User: What is the starting design, and how does it sit on its target?

Expert: It is a nanobody modelled against a dual specificity protein phosphatase family protein from a Deltaproteobacteria bacterium. All structures and outcomes here are computed predictions, not assay results.

Target: MREVAPGIFIDGTLNKVCLYPEVNDDTAVIHAAKDPCHRKRLGYTTRGAPKDHPHEHSLREGRHLILNMVDAPEPRYFLPLMFHQARDFAAEHRAQGRALIIHCNEGRSRSTSLALVILATSGALPSASYAEARAAYTALDPLYAPNDGVRLFLETHWAQVCGVYDVDSAVTT

Nanobody: QVQLQESGGGLVQAGGSLRLSCAASGSLSSNYMMGWYRQAPGKQREFVAISAETTTYEAGSVKGRFTISRDNAKNTVYLQMNSLEPEDTAVYYCNVFDGLGLYWGQGTQVTVSA

Predicted starting complex, target first:
């Protein structure tokens, strides 16, 4: 587990169990892993989560946010919703003085991409483009190594993920 | 609550240098990041540099000319600006990111004449 910014920690769970490390009232956790975390929490045995399930994409339980996130090679497998929910969850718990742990299976791609977006949209990092945010984040966390899917998704949908341009551009034509 | 005070702005000729300072006071967490942004008239606020406890990063547009540094004993961040160009003319803002939030200073004017 490593601290990439004040109160924001990245963890890659070796041995690939969905562990909640000793989480006290001062900690909140984002689980950026379909396997094993989202699967275990919803209890499905099918290849993917049931379609139309209320928590098909995400589940929030107290100080835990569980995302149906796969480190897929293509951008179509990522949703702006996952990043919006991570931003909102982070803002809520950090306002209560909680440390935030964001984890995936390796701690290099999914969890770090969420941390990058959270920091950029909070104003702690530049938010004008993914390229600028990535350069600043990589200086803070040299282990950031996004796979092509999430990288291309953020390059293409940066304004939508940050929420600034979606409000302005989606209102009219 | 955190208060920030920028200083060191002013008028300078192109090719000259300035050093900005920003002192943080109030209730800071033990771990915090400080940074510099700038805003030219009619433009959006632009990232310049950031300093964490042991790590710094300067934006590509100012890399090699601007250097951020930090004095932890004084809770103060500095921006050394060399080889200044008229395009560097802006209000420069300091910020701090700690465990509770993001805080901004009031800004200091930098004007670079041709």
């Amino acid at each position: 587990m490593r601290e990439v910014a004040p109160g924001i920690f990245i963890d890659g769970t070796l041995n690939k169990v969905c562990l909640y490390p000793e989480v006290n009232d001062d900690t909140a956790v984002i689980h950026a892993a379909k396997d094993p975390c989202h699967r275990k929490r919803l209890g499905y045995t099918t290849r993917g989560a049931p379609k139309d399930h209320p928590h098909e994409h995400s589940l929030r339980e107290g100080r835990h946010l569980i995302l149906n996130m796969v480190d897929a090679p293509e951008p179509r497998y990522f949703l702006p919703l996952m990043f919006h929910q991570a931003r909102d969850f982070a803002a809520e718990h950090r306002a209560q003085g909680r440390a935030l742990i964001i984890h995936c299976n390796e701690g290099r791609s999914r969890s770090t991409s969420l941390a990058l977006v959270i920091l950029a949209t909070s104003g702690a990092l530049p938010s004008a483009s993914y390229a600028e945010a990535r350069a600043a984040y990589t200086a803070l966390d040299p282990l950031y190594a996004p796979n092509d899917g999430v990288r291309l998704f953020l390059e293409t949908h940066w304004a939508q993920v940050c929420g600034v341009y979606d409000v302005d551009s989606a209102v009219t034509t | 609550q955190v208060q920030l005070q920028e200083s060191g702005g002013g008028l300078v000729q192109a090719g000259g240098s300035l050093r900005l300072s920003c002192a943080a006071s109030g209730s800071l967490s033990s771990n915090y990041m400080m940074g510099w942004y700038r805003q030219a008239p009619g433009k959006q606020r632009e990232f310049v540099a950031i300093s964490a406890e042991t790590t710094t990063y300067e934006a590509g547009s100012v890399k090699g000319r601007f250097t951020i540094s930090r004095d932890n004993a004084k809770n103060t961040v500095y921006l050394q600006m060399n080889s200044l160009e008229p395009e560097d003319t802006a209000v420069y803002y300091c910020n701090v990111f700690d465990g509770l939030g993001l805080y901004w200073g009031q800004g200091t004017q930098v004007t670079v004449s041709a």

Numbering runs sequentially along each chain, without an antibody scheme. In the binder's CDR1, Asn31 hydrogen-bonds to target Glu3, and Met33 lies against target Ala5, Pro6 and Leu140. In CDR2, Tyr57 covers the target's helical Ala135 and Ala136. In CDR3, Phe97 nestles among target Pro6, Arg94, Leu119 and Ala124, while Leu100 and Leu102 rest on target Gly97 and Gly123. Framework residues Tyr37 and Phe47 meet the target's loop at Gly123 and Pro126.

User: What happens if the binder's Thr55 goes to Ile and Phe97 to Tyr?

Expert: These swaps are predicted to be harmless, with no real gain. Ile55 presses on target Ala139 and Leu140, which threonine only grazes. Tyr97 keeps the ring's contacts except target Arg94, and binder Tyr37 loses its hydrogen bond. The starting design remains the parent, the best so far.

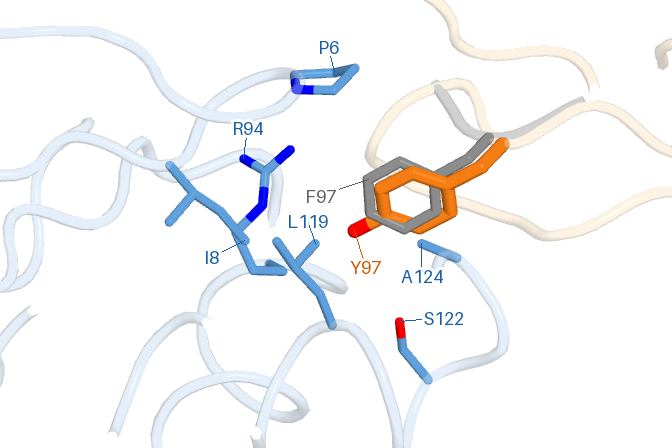
Phe97 to Tyr near target Pro6, Leu119 and Ala124, with the old side chain gray, the new orange and the target blue. Only one of the repeated predictions is pictured each time, with dashes for its possible hydrogen bonds; the discussion ignores those that don't recur across predictions.

User: How about Tyr57 to Arg with Phe97 to Ile?

Expert: The candidate is predicted to be very harmful and has no reliable placement. Both rings cover largely nonpolar target surface, which a charged arginine and a smaller isoleucine may fit poorly.

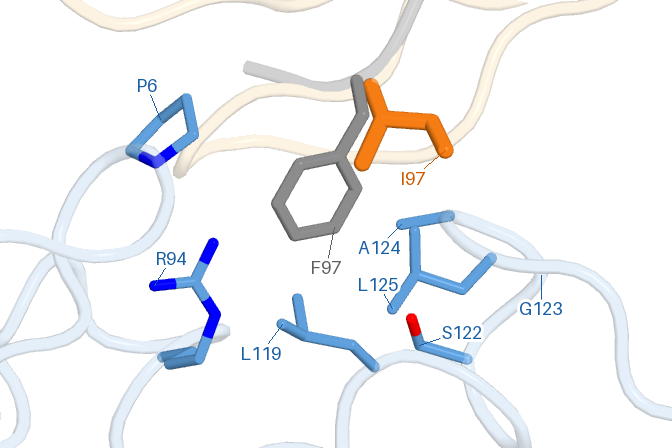
Phe97 to Ile, laid onto the parent's pose near target Pro6, Arg94 and Leu119.

User: And Tyr57 to Asn with Phe97 to Lys?

Expert: Great harm is predicted, again without a trustworthy pose. Asparagine offers the target's alanines little nonpolar surface, and lysine would probably put a positive charge near target Leu119 and Arg94.

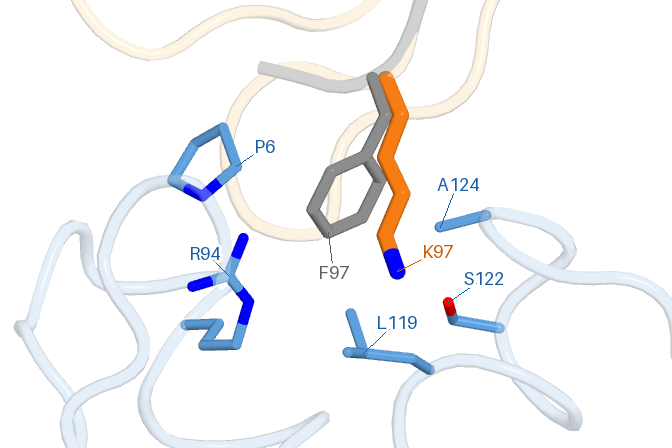
Phe97 to Lys, overlaid on the parent's pose beside target Arg94, Leu119 and Ala124.

User: What about Asn95 to Leu and Leu102 to Gly in CDR3?

Expert: This pair is predicted to be strongly harmful, leaving the binder's position uncertain. Asn95 only brushes target Gly123, whereas Leu102 rests on it. Glycine removes that side chain and may loosen the loop, though either swap could be responsible.

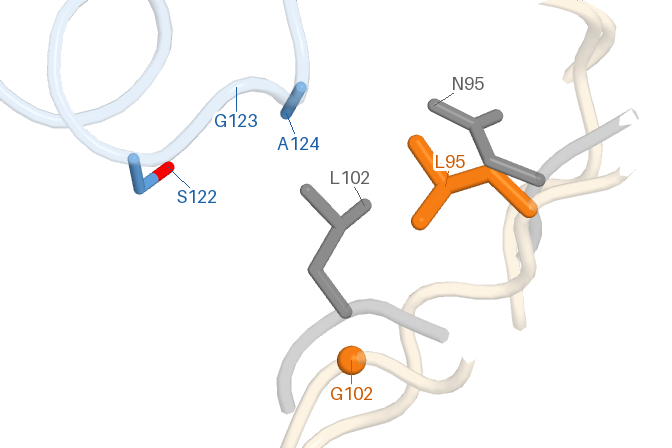
Leu102 to Gly and Asn95 to Leu beside target Ser122, Gly123 and Ala124.

User: What do Asn31 to Lys and Leu100 to Phe do?

Expert: They are predicted to be very helpful, and this candidate becomes the parent. Lys31 replaces a hydrogen bond to target Glu3 with a salt bridge and still touches target Pro6. Phe100 keeps leucine's contact with target Gly97 and adds Arg94. Complementary charge and a broader side chain could both contribute.

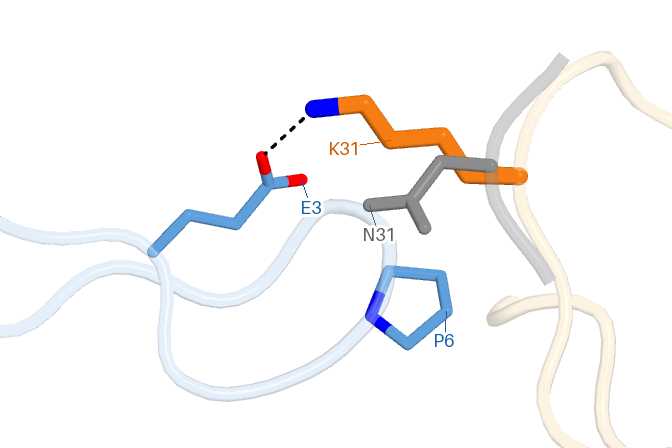
Asn31 to Lys beside target Glu3 and Pro6.

User: From that parent, what about Tyr32 to Val and Asp98 to Ile?

Expert: The swaps are predicted to be severely harmful. Both positions only skim target Pro6, before and after. Position 98 loses a faint touch on target Arg94, and binder Lys31 slips off Pro6. These small changes explain little, though the original residues may support the loops' shapes.

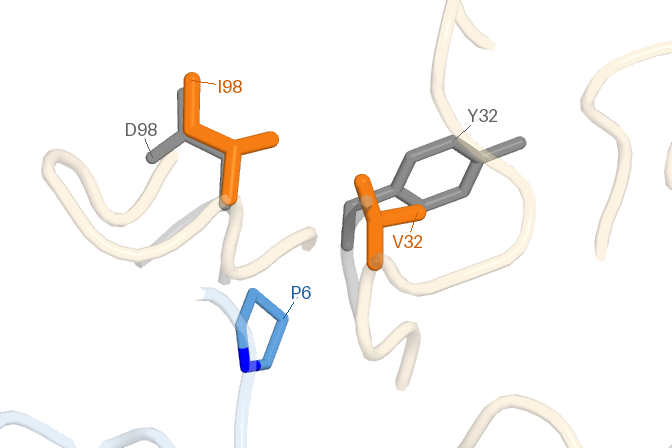
Asp98 to Ile and Tyr32 to Val near target Pro6.

User: And Tyr57 to Leu with Phe97 to Arg?

Expert: That is predicted to be highly harmful, with no dependable pose. The parent's Tyr57 spans target Ala135, Ala136 and Ala139. Leucine may cover less of them, while arginine would bring charge into the nonpolar patch that Phe97 fills.

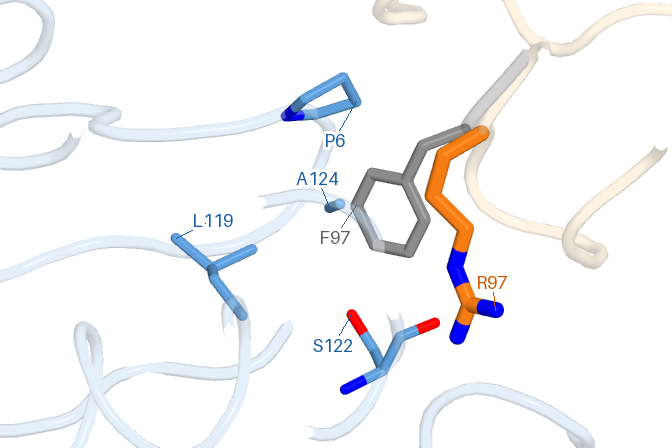
Phe97 to Arg, placed on the parent's pose near target Pro6, Leu119 and Ala124.

User: How do Thr56 to Ile and Tyr57 to Val fare?

Expert: They are predicted to be harmful. Position 56 hardly reaches target Ala139 either way, and Val57 retains only target Ala136. Binder Ile50 and Thr55 gain contacts, but apparently too little to replace the ring.

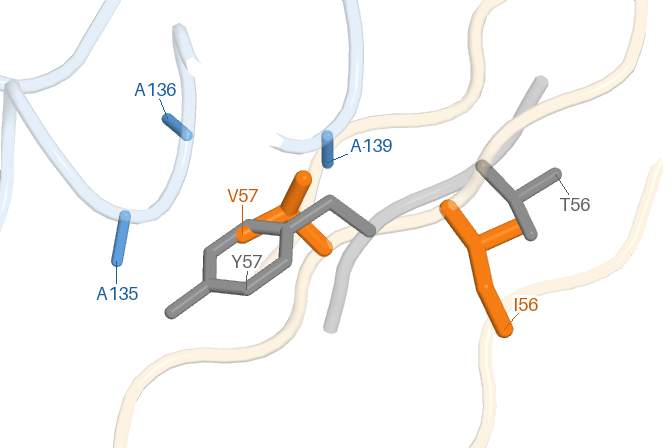
Tyr57 to Val and Thr56 to Ile against target Ala135, Ala136 and Ala139.

User: What if Lys31 and Tyr57 both go to Ile?

Expert: The result is predicted to be very harmful, and no convincing complex emerges. Isoleucine can neither pair with target Glu3 nor spread over the alanines as tyrosine does, so both losses may matter.

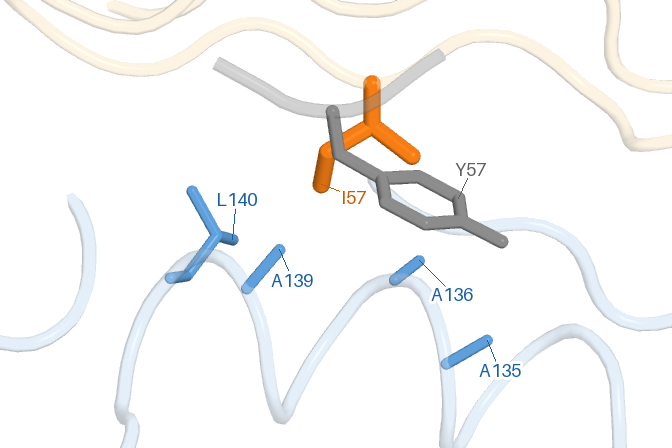
Tyr57 to Ile near target Ala135, Ala136, Ala139 and Leu140.

User: What about Met33 to Ile with Phe100 to Met?

Expert: These are predicted to be helpful, giving a new parent. Ile33 holds target Ala5 and Leu140 but leaves Pro6, and Met100 holds target Arg94 but leaves Gly97. Binder Ile50 now meets target Leu125, and binder Thr55 hydrogen-bonds to the target's Ala139 backbone. Lys31's salt bridge and Tyr37's hydrogen bond disappear, so the contacts explain the gain only partly.

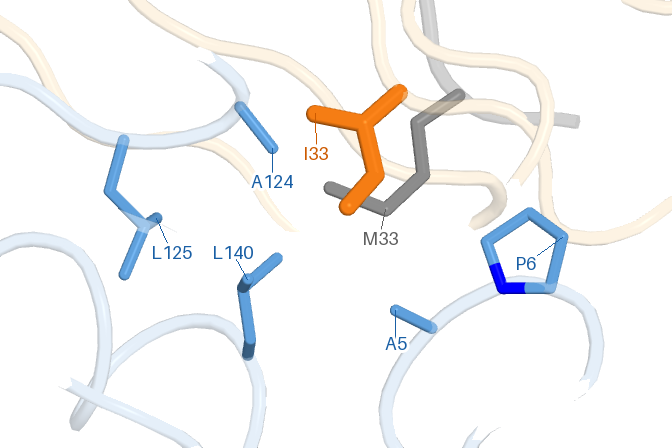
Met33 to Ile among target Ala5, Pro6 and Leu140.

User: What happens with Lys31 back to Asn and Met100 back to Phe?

Expert: The reversal is predicted to be strongly harmful. Asn31 touches target Pro6 but loses Glu3, while Phe100 regains target Gly97. Since Phe100 belongs to an earlier favorable candidate, losing lysine is the likelier cause, though that is an inference.

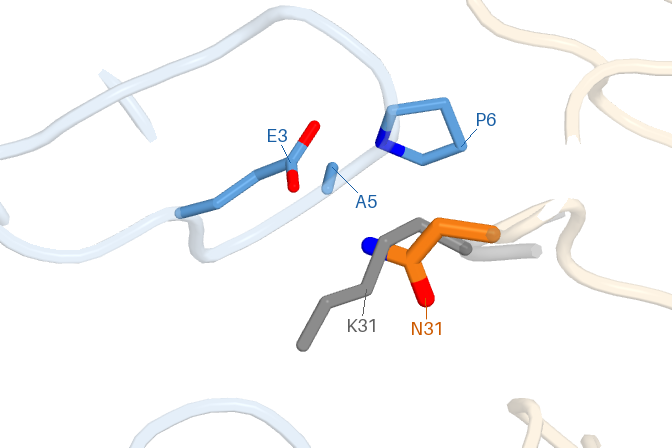
Lys31 to Asn near target Glu3, Ala5 and Pro6.

User: And Lys31 to Phe with Leu102 to Gln?

Expert: Severe harm is predicted, with the pose unresolved. Phenylalanine offers target Glu3 no complementary charge, and glutamine makes the side chain over target Gly123 polar. Either might unsettle the interface.

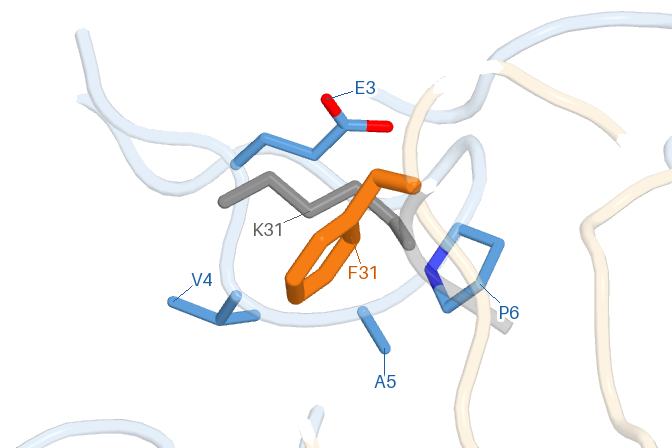
Lys31 to Phe beside target Glu3, Val4, Ala5 and Pro6.

User: How about Asn95 to Tyr and Gly99 to Met?

Expert: This candidate is predicted to be helpful and takes over as parent. Where asparagine scarcely reaches the target, Tyr95 lies against target Ala124 and hydrogen-bonds to its backbone. Met99 keeps glycine's backbone bond to target Arg94 and adds contact with target Gly7. Binder Asp98 also bonds to Arg94, and Tyr37 regains its bond, though Phe47 and Ile50 shed contacts. Both larger side chains plausibly fill unused space.

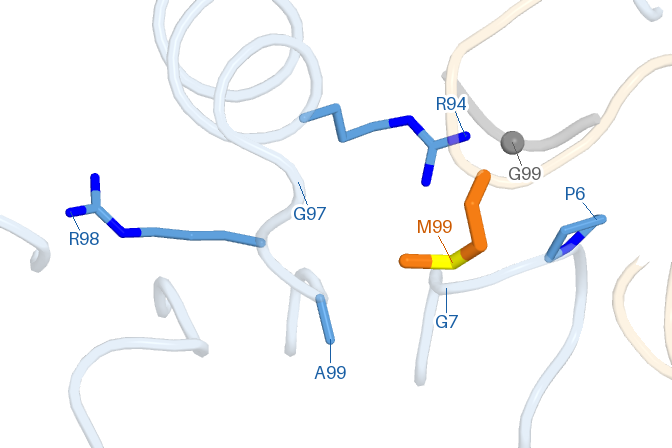
Gly99 to Met near target Gly7, Arg94 and Gly97.

User: What do Lys31 to Asp and Tyr95 to His do?

Expert: They are predicted to be very harmful. Asp31 brings a negative charge close to target Glu3, probably repelling it. The shorter His95 loses the bond to target Ala124 and only grazes that loop. Binder Ile33, Thr55 and Met99 lose contacts too.

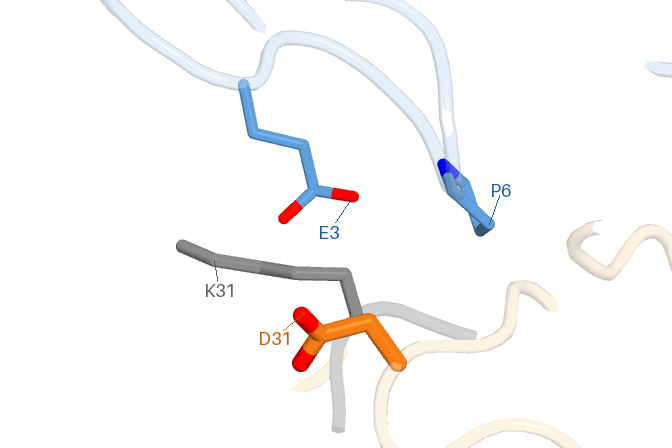
Lys31 to Asp next to target Glu3 and Pro6.

User: And Asp98 to Ser with Leu102 to Pro?

Expert: Together they are predicted to be harmful. Ser98 preserves the backbone bond to target Arg94, but Pro102 leaves target Gly123 and merely brushes Ser122. That lost packing may be the cost, even though binder Lys31 recovers its salt bridge.

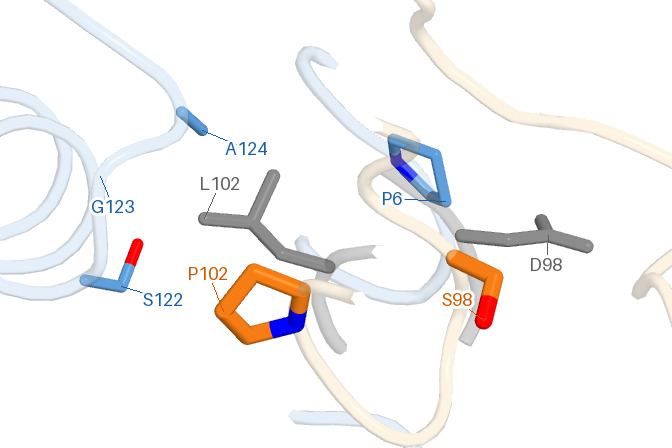
Asp98 to Ser and Leu102 to Pro near target Pro6, Ser122 and Gly123.

User: What if Tyr95 and Phe97 both go to Ile?

Expert: This is predicted to be extremely harmful, yielding no credible pose. Isoleucine lacks tyrosine's hydroxyl for the target's Ala124 backbone and probably underfills the space between target Pro6 and Leu119.

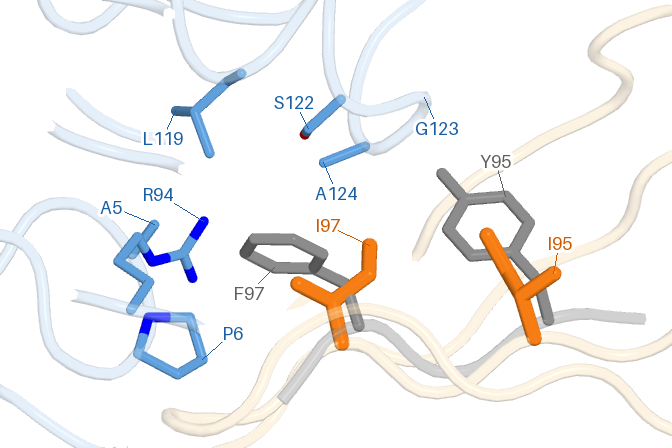
Phe97 to Ile and Tyr95 to Ile near target Pro6, Leu119 and Ala124.

User: Which design comes out best?

Expert: The parent carrying Lys31, Ile33, Tyr95, Met99 and Met100. It is predicted to be far better than the start, with a confidently modelled interface.

Final design: QVQLQESGGGLVQAGGSLRLSCAASGSLSSKYIMGWYRQAPGKQREFVAISAETTTYEAGSVKGRFTISRDNAKNTVYLQMNSLEPEDTAVYYCYVFDMMGLYWGQGTQVTVSA

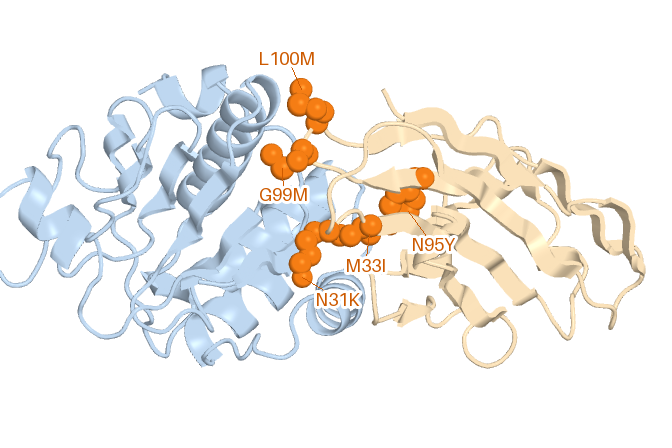
The final complex, with the target pale blue, the binder pale orange and changed side chains as orange spheres.

User: So what does this target want from a binder?

Expert: The predictions favor aromatic rings at binder position 97, between target Pro6, Leu119 and Ala124, and at 57, over the helical alanines. They favor lysine at 31 near target Glu3, although its salt bridge comes and goes. Nonpolar Ile33, Met99 and Leu102 supply packing. Binder Tyr37, Thr55 and Tyr95 hydrogen-bond to the target's backbone, while the backbone at 98 and 99 engages target Arg94.

They disfavor negative charge at 31, nonaromatic residues at 57 or 97, and giving up Tyr95 or Leu102. Even lightly touching Tyr32 and Asp98 deserve caution. Because the swaps come in pairs, each single-position preference remains an inference.